The target is an HTH domain-containing protein from Eubacterium.

Target sequence: MSRYNKIHRILDIFYMGLNDKYFSTQELSYKYNVSKKTVSRDINEIRSFLSEYRDIIGNAEIVYDRKKQKYHMVYYDYSVQSHSSTCDE

Starting nanobody, numbered sequentially along the chain: QVKLQESGGGLVQPGGSLRLSCASSVPLSSLSGAGWYRQAPGKQRELVAGINSDGGPNYADSVKGRFTISRDDAKNTVFLQMNSLTTEDTAVYYCNAHRLLRFGILEYWGQGTQVTVSS

Co-folded model of the target and the binder:
Amino acid sequence: MSRYNKIHRILDIFYMGLNDKYFSTQELSYKYNVSKKTVSRDINEIRSFLSEYRDIIGNAEIVYDRKKQKYHMVYYDYSVQSHSSTCDE
Amino acid sequence: QVKLQESGGGLVQPGGSLRLSCASSVPLSSLSGAGWYRQAPGKQRELVAGINSDGGPNYADSVKGRFTISRDDAKNTVFLQMNSLTTEDTAVYYCNAHRLLRFGILEYWGQGTQVTVSS
């Protein structure tokens, strides 16, 4: 049985993040036929890309939501006009 | 086209057990993975348990130790044994299978079977 190719796993995870989807190592391990550790490494590669290219692509980060027990992408805006509102990290 | 048919759902009291079955229209060896999702009212569908052809079983933390996924290749059937059920387990349970393509993932879904845990 083949494992889902790394390039396509990275693109799929990144695309999910851009589309505000939540994802977990447990589910992606099942979908991609790879270990949870492999999915964690994939996520970390995307995190490194986002951190390294922040000045070009904006301040995005993949973060873990403890209540949902899933990852998702968040975008931090450095806007000086941000209001106090209901900010969550 | 892969067809998946669930059975074994129903009403059970807390602490009870149920065994779900998912019959596949194709050999399980022709699939990259098969498993069970569930969706409770007002909640997102979540993977409960999955099994891949070259990996061990994969469980959600909330069911680990209580649920067991298994497969019988001769019968083209995937099972989910659910023990120590609680009301939190009430949901529609869906059989899922997938095939990895060179460029994509094909997913197949059953129609679902209701599991209700109520005293």
């Amino acid at each position: 049985m083949s494992r889902y190719n790394k390039i396509h796993r990275i693109l799929d995870i990144f695309y999910m993040g851009l589309n505000d989807k939540y994802f977990s190592t447990q589910e992606l391990s099942y979908k991609y036929n790879v270990s949870k550790k492999t999915v964690s490494r994939d996520i970390n590669e995307i995190r490194s890309f986002l951190s390294e290219y922040r000045d070009i692509i904006g301040n995005a980060e993949i973060v873990y939501d403890r209540k949902k027990q899933k990852y998702h992408m968040v975008y931090y805006d450095y806007s000086v006009q941000s209001h106090s509102s209901t900010c969550d990290e | 086209q892969v067809k998946l048919q669930e059975s074994g759902g129903g009403l059970v009291q807390p602490g009870g057990s149920l065994r779900l079955s998912c019959a596949s229209s194709v050999p399980l060896s022709s699939l990259s993975g098969a498993g069970w999702y569930r969706q409770a009212p007002g909640k997102q569908r979540e993977l409960v348990a999955g099994i891949n052809s070259d990996g061990g079983p994969n469980y959600a933390d909330s069911v680990k130790g209580r649920f067991t996924i298994s497969r019988d290749d001769a019968k083209n059937t995937v099972f989910l044994q659910m023990n120590s059920l609680t009301t939190e387990d009430t949901a529609v349970y869906y059989c899922n299978a997938h095939r990895l393509l060179r460029f994509g993932i094909l997913e197949y879904w059953g129609q679902g079977t209701q599991v209700t845990v109520s005293s």

All structures and outcomes here are computed predictions, plausible but unconfirmed by measurement.

## Mutant 1

The variant with Ser32 to Asp, Ile51 to Val and Asp54 to Thr is predicted to bind less tightly than the starting nanobody, which remains the working design. In CDR2, Thr54 keeps the hydrogen bond to target Asn33, but it and binder Ser53 no longer rest against target Met1. Asp32 in CDR1 loses a faint contact there too, while Val51 changes little. Loosening around target Met1 may be the cost, though no single swap can be blamed.

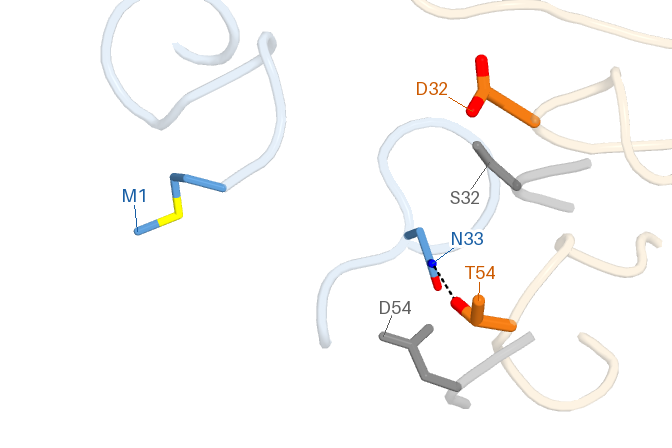
Asp54 to Thr and Ser32 to Asp by target Met1 and Asn33, with old side chains gray, new ones orange and target residues blue. Only one of the repeated predictions is pictured each time, with dashes for its possible hydrogen bonds; the text follows the consensus of the predictions, so the two can differ.

## Mutant 2

Carrying Pro57 to Leu, Leu100 to Val and Phe103 to Thr, the nanobody is predicted to be a stronger binder. In CDR3, Leu100 lies against target Arg3 and Tyr4; the shorter valine also meets target Ser2, Tyr32 and Asn33, perhaps by letting the loop settle closer. Thr103 retains the contact with target His8, and Leu57 in CDR2 grazes target Lys36, which gains a hydrogen bond to binder Asn58. The swaps share the credit, and all enter the working design.

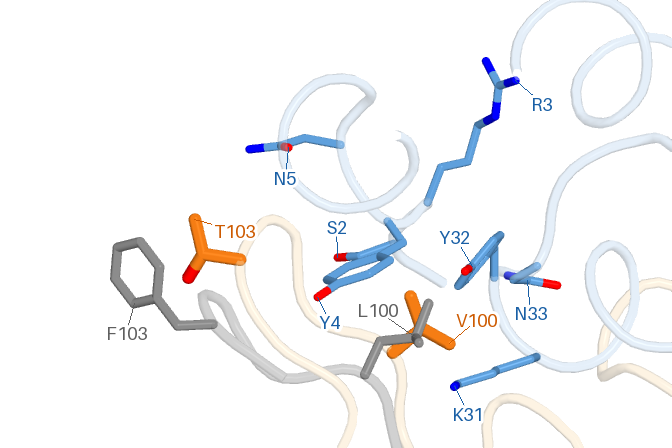
Leu100 to Val and Phe103 to Thr, with target Ser2 through Asn5 and Lys31 through Asn33.

## Mutant 3

Think of Ala34 to Ile, Ser53 to Leu and Val100 to His together as a predicted downgrade to binding. His100 gains a hydrogen bond to the backbone of target Lys31 but gives up valine's packing with target Ser2, Arg3 and Asn33. Ile34 in CDR1 loses a backbone hydrogen bond to target Tyr30, and Leu53 leaves target Met1. Each replacement is larger, so crowding is plausible.

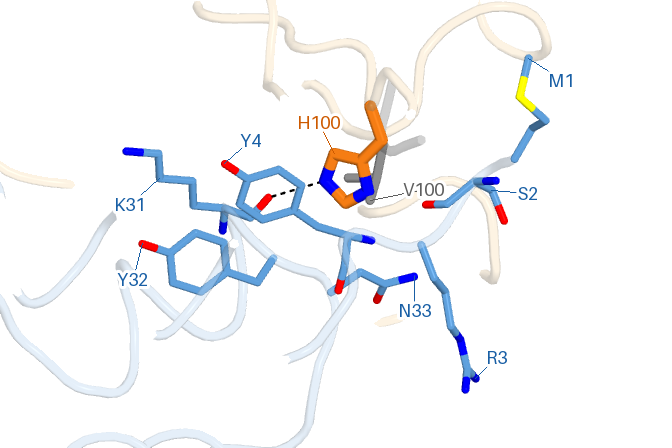
Val100 to His among target Arg3, Tyr4, Lys31, Tyr32 and Asn33.

## Mutant 4

With Gly50 to Ala, Asn58 to Asp and Arg102 to Asn, modelled affinity falls sharply. The binder shifts, and none of the new residues holds a lasting contact. Position 58 in CDR2 lets go of target Gln26 and Lys36, despite a charge that could suit lysine, and position 102 in CDR3 loses its backbone pairing with target Asn5. Binder Asn52 also loses its hydrogen bonds to target Tyr30 and Asn33. Which swap drives the shift is unresolved.

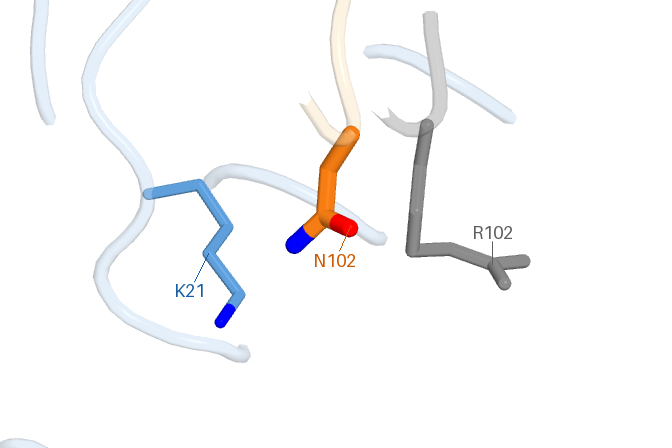
Arg102 to Asn with target Lys21, the old binder overlaid on the new pose.

## Mutant 5

The Gly35 to Asp variant is expected to bind far less tightly than the working design. This CDR1 glycine hydrogen-bonds to target Tyr30 through its backbone, whereas the mutant cannot be placed reliably on the target. Such a close backbone approach probably leaves no room for a charged side chain.

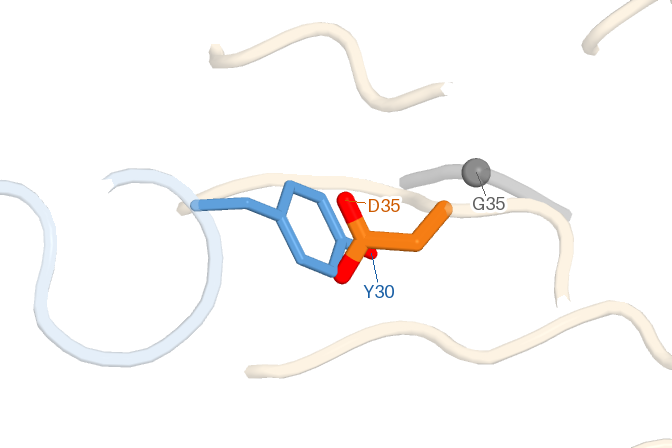
Gly35 to Asp beside target Tyr30, with the mutant overlaid on the earlier pose.

## Mutant 6

Carrying Gly104 to Ser, the nanobody is computed to be a stronger binder, and the swap is kept. Either residue at this CDR3 position only brushes target Tyr4, and binder Val100 loses its contact with target Ser2, so the contacts do not explain the gain. Replacing a flexible glycine may steady the loop.

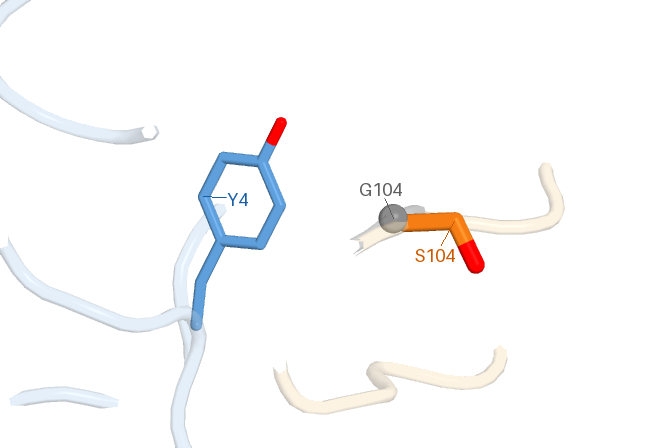
Gly104 to Ser near target Tyr4.

## Mutant 7

Think of Ala34 to Thr, Asp54 to Ser and Ile105 to His as a large downgrade to predicted binding. Ile105 in CDR3 nestles against target Tyr4, Lys31 and Tyr32, and the more polar histidine retains only Tyr4. Thr34 loses the backbone hydrogen bond to target Tyr30, while binder His98 and Arg102 lose bonds to the backbones of target Lys31 and Asn5. A new hydrogen bond from Ser54 to target Asn33 apparently cannot compensate.

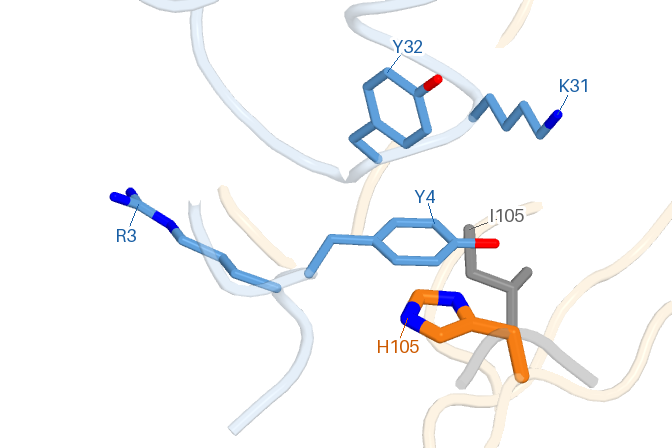
Ile105 to His with target Arg3, Tyr4, Lys31 and Tyr32.

## Mutant 8

With Gly33 to Gln, computed affinity falls. The CDR1 glycine hardly reaches target Tyr30, while glutamine lies against target Tyr30 and Asn33 and hydrogen-bonds to the target backbone at Tyr30 and Lys31. Binder Asn52, however, trades its hold on Tyr30 and its bond to Asn33 for other contacts. The long side chain seems to displace a neighbour that fits the site better.

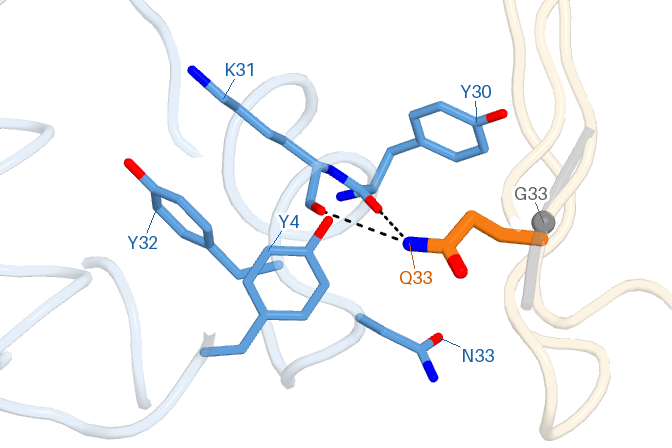
Gly33 to Gln with target Tyr4 and Tyr30 through Asn33.

## Mutant 9

The Asn58 to Ile variant is predicted to bind less tightly than the working design. Isoleucine stays against target Gln26 and adds target Tyr30, but its hydrocarbon side chain cannot replace the hydrogen bond to target Lys36. Binder Asn52 and His98 lose hydrogen bonding too. The neutral amide appears to be worth more here than extra packing.

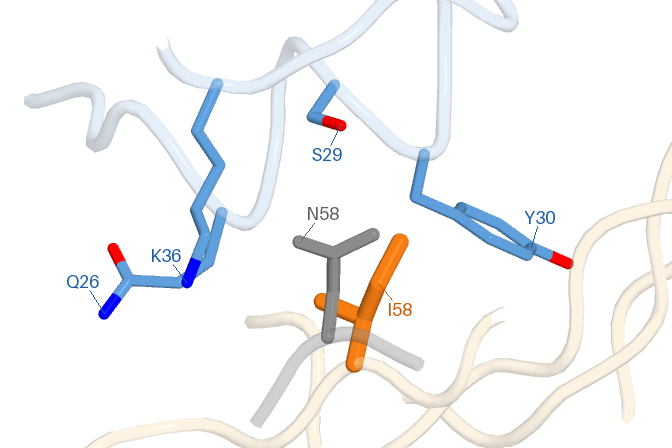
Asn58 to Ile among target Gln26, Ser29, Tyr30 and Lys36.

## Mutant 10

Carrying Gly50 to Asp, the nanobody is expected to be a much weaker binder. Gly50 in CDR2 sits just within reach of target Tyr30, and no convincing complex emerges with aspartate there. Space near the ring is probably tight, which would also fit the result for mutant 4, where alanine comes with other swaps.

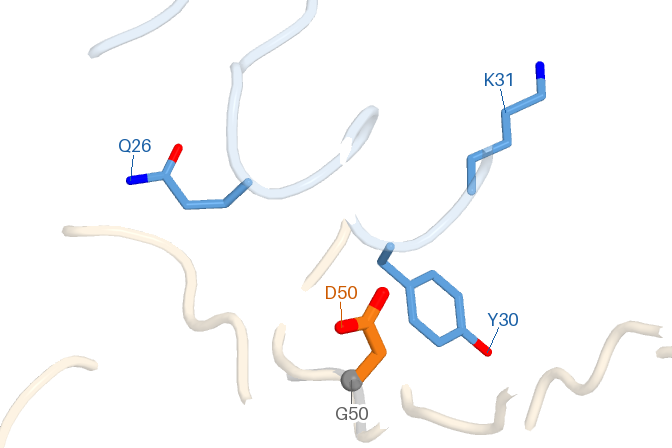
Gly50 to Asp overlaid on the earlier pose, with target Gln26, Tyr30 and Lys31.

## Mutant 11

Think of Asn96 to Gly as a major downgrade to modelled binding. Asn96 in CDR3 hydrogen-bonds to target Tyr30 through side chain and backbone, while glycine makes no stable contact. Binder Gly35 and Tyr37 also lose their hold on that tyrosine, and the salt bridge from binder Glu46 to target Lys70 disappears. The asparagine likely seats target Tyr30 for the residues around it.

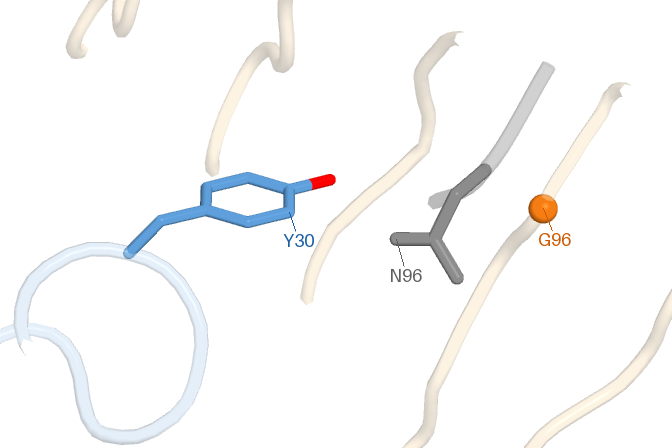
Asn96 to Gly beside target Tyr30.

## Mutant 12

With Ala34 to Ile, His98 to Glu and Val100 to Asn, predicted affinity drops steeply. In the working design, His98 in CDR3 rests on target Tyr30 and Lys31 and bonds to their backbone, Ala34 bonds to the same tyrosine, and Val100 meets target Tyr4 and Tyr32. The mutant has no dependable bound arrangement. Losing the ring and the nonpolar valine could both matter, but the swaps cannot be separated.

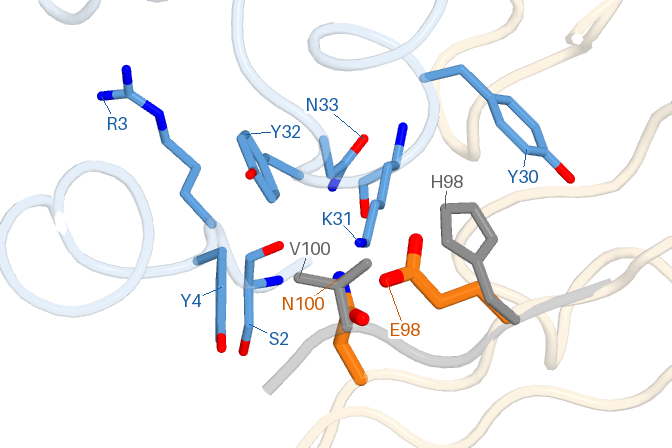
Val100 to Asn and His98 to Glu overlaid on the earlier pose, with target Ser2 through Tyr4 and Tyr30 through Asn33.

## Mutant 13

The Asn52 to His variant is computed to bind far less tightly than the working design. Histidine preserves the packing with target Tyr30 and the hydrogen bond to target Asn33, but misses the bond to the Tyr30 backbone. Binder Asn58 also switches its hydrogen bond from target Lys36 to Gln26, which loses its bond to binder Asp61. The bulkier ring may push CDR2 out of alignment.

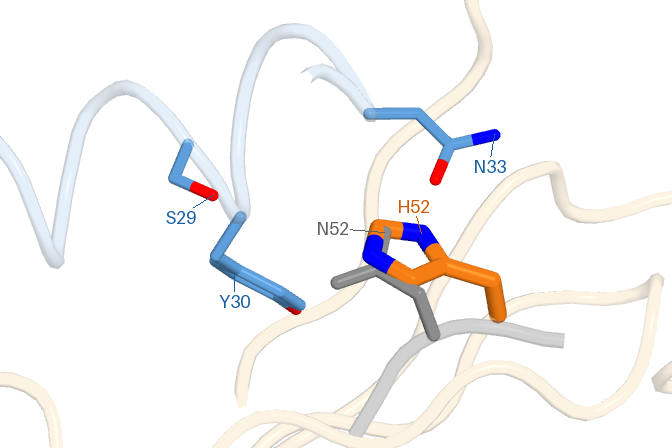
Asn52 to His with target Ser29, Tyr30 and Asn33.

## Mutant 14

Carrying Ile105 to Met, the nanobody is predicted to be a weaker binder. Both side chains touch target Tyr4, Lys31 and Tyr32, so the contacts offer no explanation. Branched isoleucine may fill this largely aromatic patch more snugly than flexible methionine.

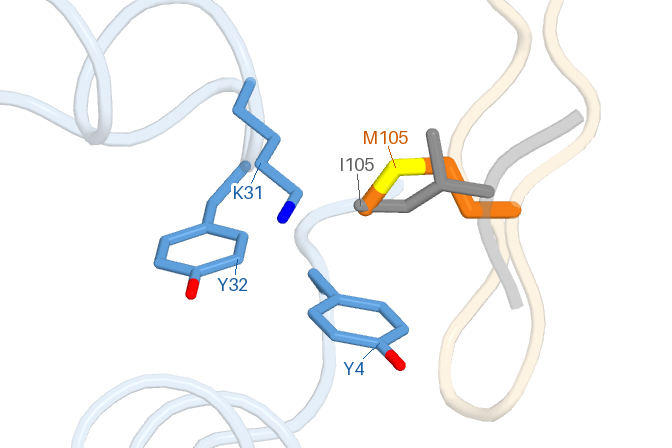
Ile105 to Met against target Tyr4, Lys31 and Tyr32.

## Mutant 15

Think of Asn58 to Leu, Leu101 to Gly and Thr103 to Tyr as a severe downgrade to expected binding. Leu58 leaves target Gln26 and Lys36 for target Tyr30, and binder Asn52 loses its bond to that tyrosine's backbone. In CDR3, Tyr103 adds target Asn5 to its contact with target His8, while position 101 stays peripheral. The resemblance to mutant 9 suggests position 58 contributes, without clearing the other swaps.

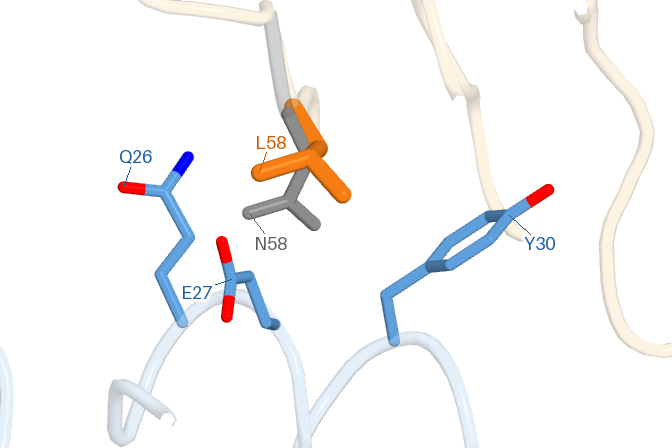
Asn58 to Leu with target Gln26, Glu27 and Tyr30, the old binder overlaid on the new pose.

## Mutant 16

With Gly33 to Met, modelled affinity falls a long way. Glycine skims target Tyr30, but the mutant finds no trustworthy placement. Together with the glutamine result, this suggests that long side chains fit poorly here, whether polar or not.

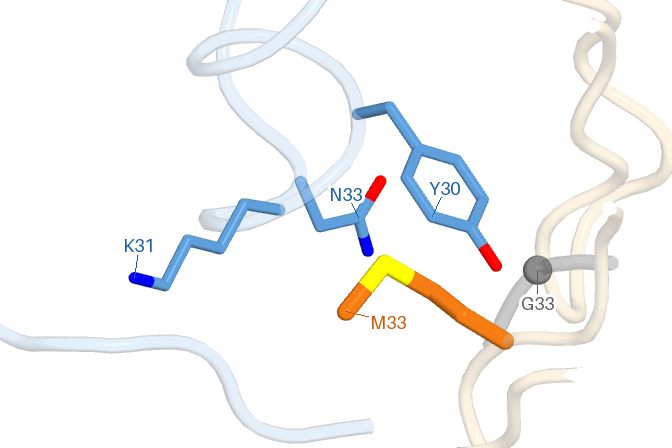
Gly33 to Met near target Tyr30, Lys31 and Asn33.

## Mutant 17

The variant with Asn52 to Phe, Asp54 to Ile and Asn96 to Trp is predicted to bind far less tightly than the working design. Its position on the target is too uncertain to read contacts from. Asp54 has no persistent contact to lose, but both asparagines hydrogen-bond to target Tyr30. Large aromatics probably remove those bonds and crowd the site.

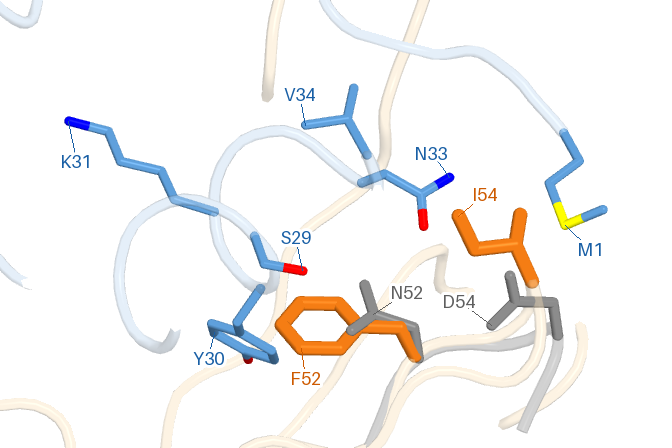
Asn52 to Phe and Asp54 to Ile overlaid on the earlier pose, with target Met1, Ser29, Tyr30 and Asn33.

## Mutant 18

Carrying Gly56 to Ser, the nanobody is expected to be a stronger binder, and the swap joins the working design. Neither residue at this CDR2 position consistently touches the target, leaving the gain unexplained by contacts. An indirect effect on loop shape is possible.

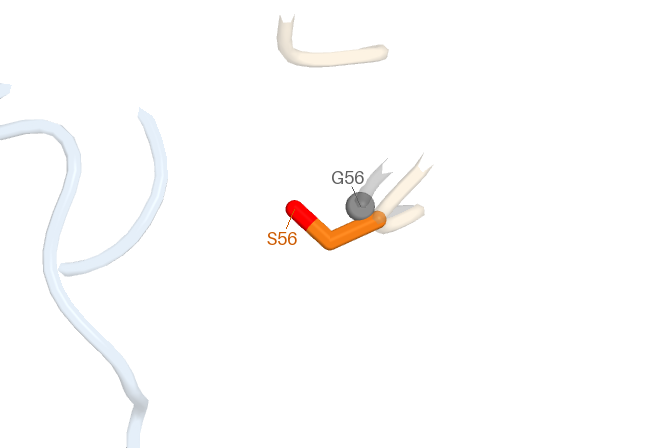
Gly56 to Ser, with no target residue close enough to show.

## Mutant 19

Think of Ser104 to Ala as roughly neutral for predicted binding; the working design keeps serine. Alanine makes the same glancing contact with target Tyr4. The hydroxyl thus looks dispensable, and the gain in mutant 6 may come simply from having a small side chain in place of glycine.

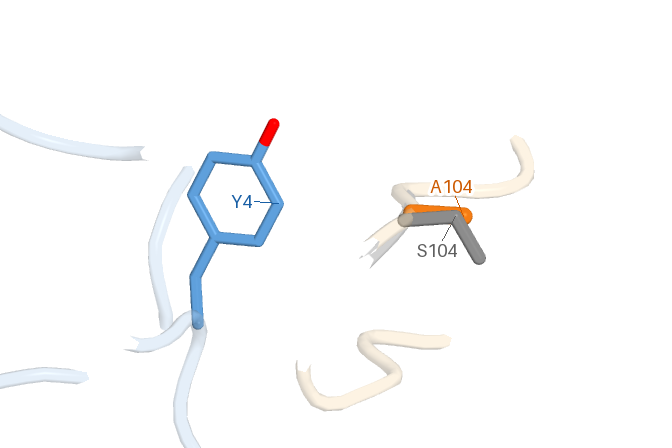
Ser104 to Ala near target Tyr4.

## The final design

The best design overall is mutant 18, which carries Gly56 to Ser, Pro57 to Leu, Leu100 to Val, Phe103 to Thr and Gly104 to Ser. It is predicted to bind far better than the starting nanobody, with a confidently modelled interface.

Final sequence: QVKLQESGGGLVQPGGSLRLSCASSVPLSSLSGAGWYRQAPGKQRELVAGINSDGSLNYADSVKGRFTISRDDAKNTVFLQMNSLTTEDTAVYYCNAHRVLRTSILEYWGQGTQVTVSS

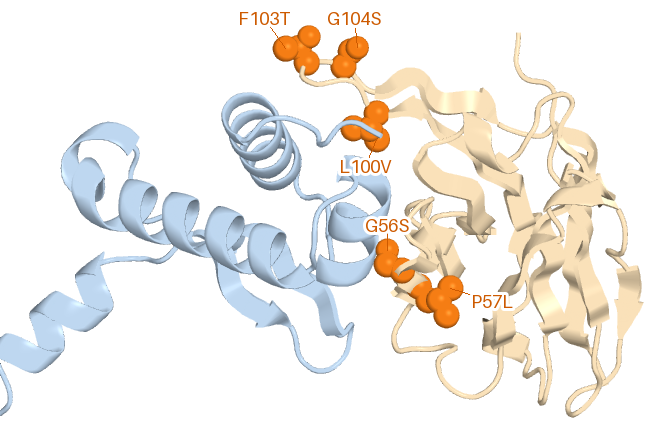
The final complex, with the target pale blue, the binder pale orange and side chains that differ from the start as orange spheres.

## What this target wants

The predictions favor a binder that closely surrounds target Tyr30. Binder Asn52 and Asn96 supply compact hydrogen-bonding amides, Gly35 offers its backbone, and His98 combines ring packing with bonds to the target backbone. Framework Tyr37 and Leu47 add nonpolar surface.

At target Tyr4 and Tyr32, the favored designs have branched nonpolar side chains, Val100 and Ile105, while binder Arg102 pairs its backbone with target Asn5 and Thr103 meets target His8. Binder position 58 does best as asparagine, which in the final design bonds to target Ser29 and Lys36. Serine at binder position 56, and serine or alanine at 104, are preferred to glycine despite little or no contact. Framework Gln44, Glu46 and Asp61 add polar contacts with target Tyr22, Lys70 and Gln26 respectively, though no swap tests the framework.

The predictions argue against replacing binder glycines 33, 35 and 50, enlarging Asn52, removing the Asn96 amide or making position 58 hydrophobic. Larger residues at binder position 34 also look risky, although they appear only alongside other swaps. Around target Tyr30, preserving the existing hydrogen bonds is favored over adding contacts at their expense.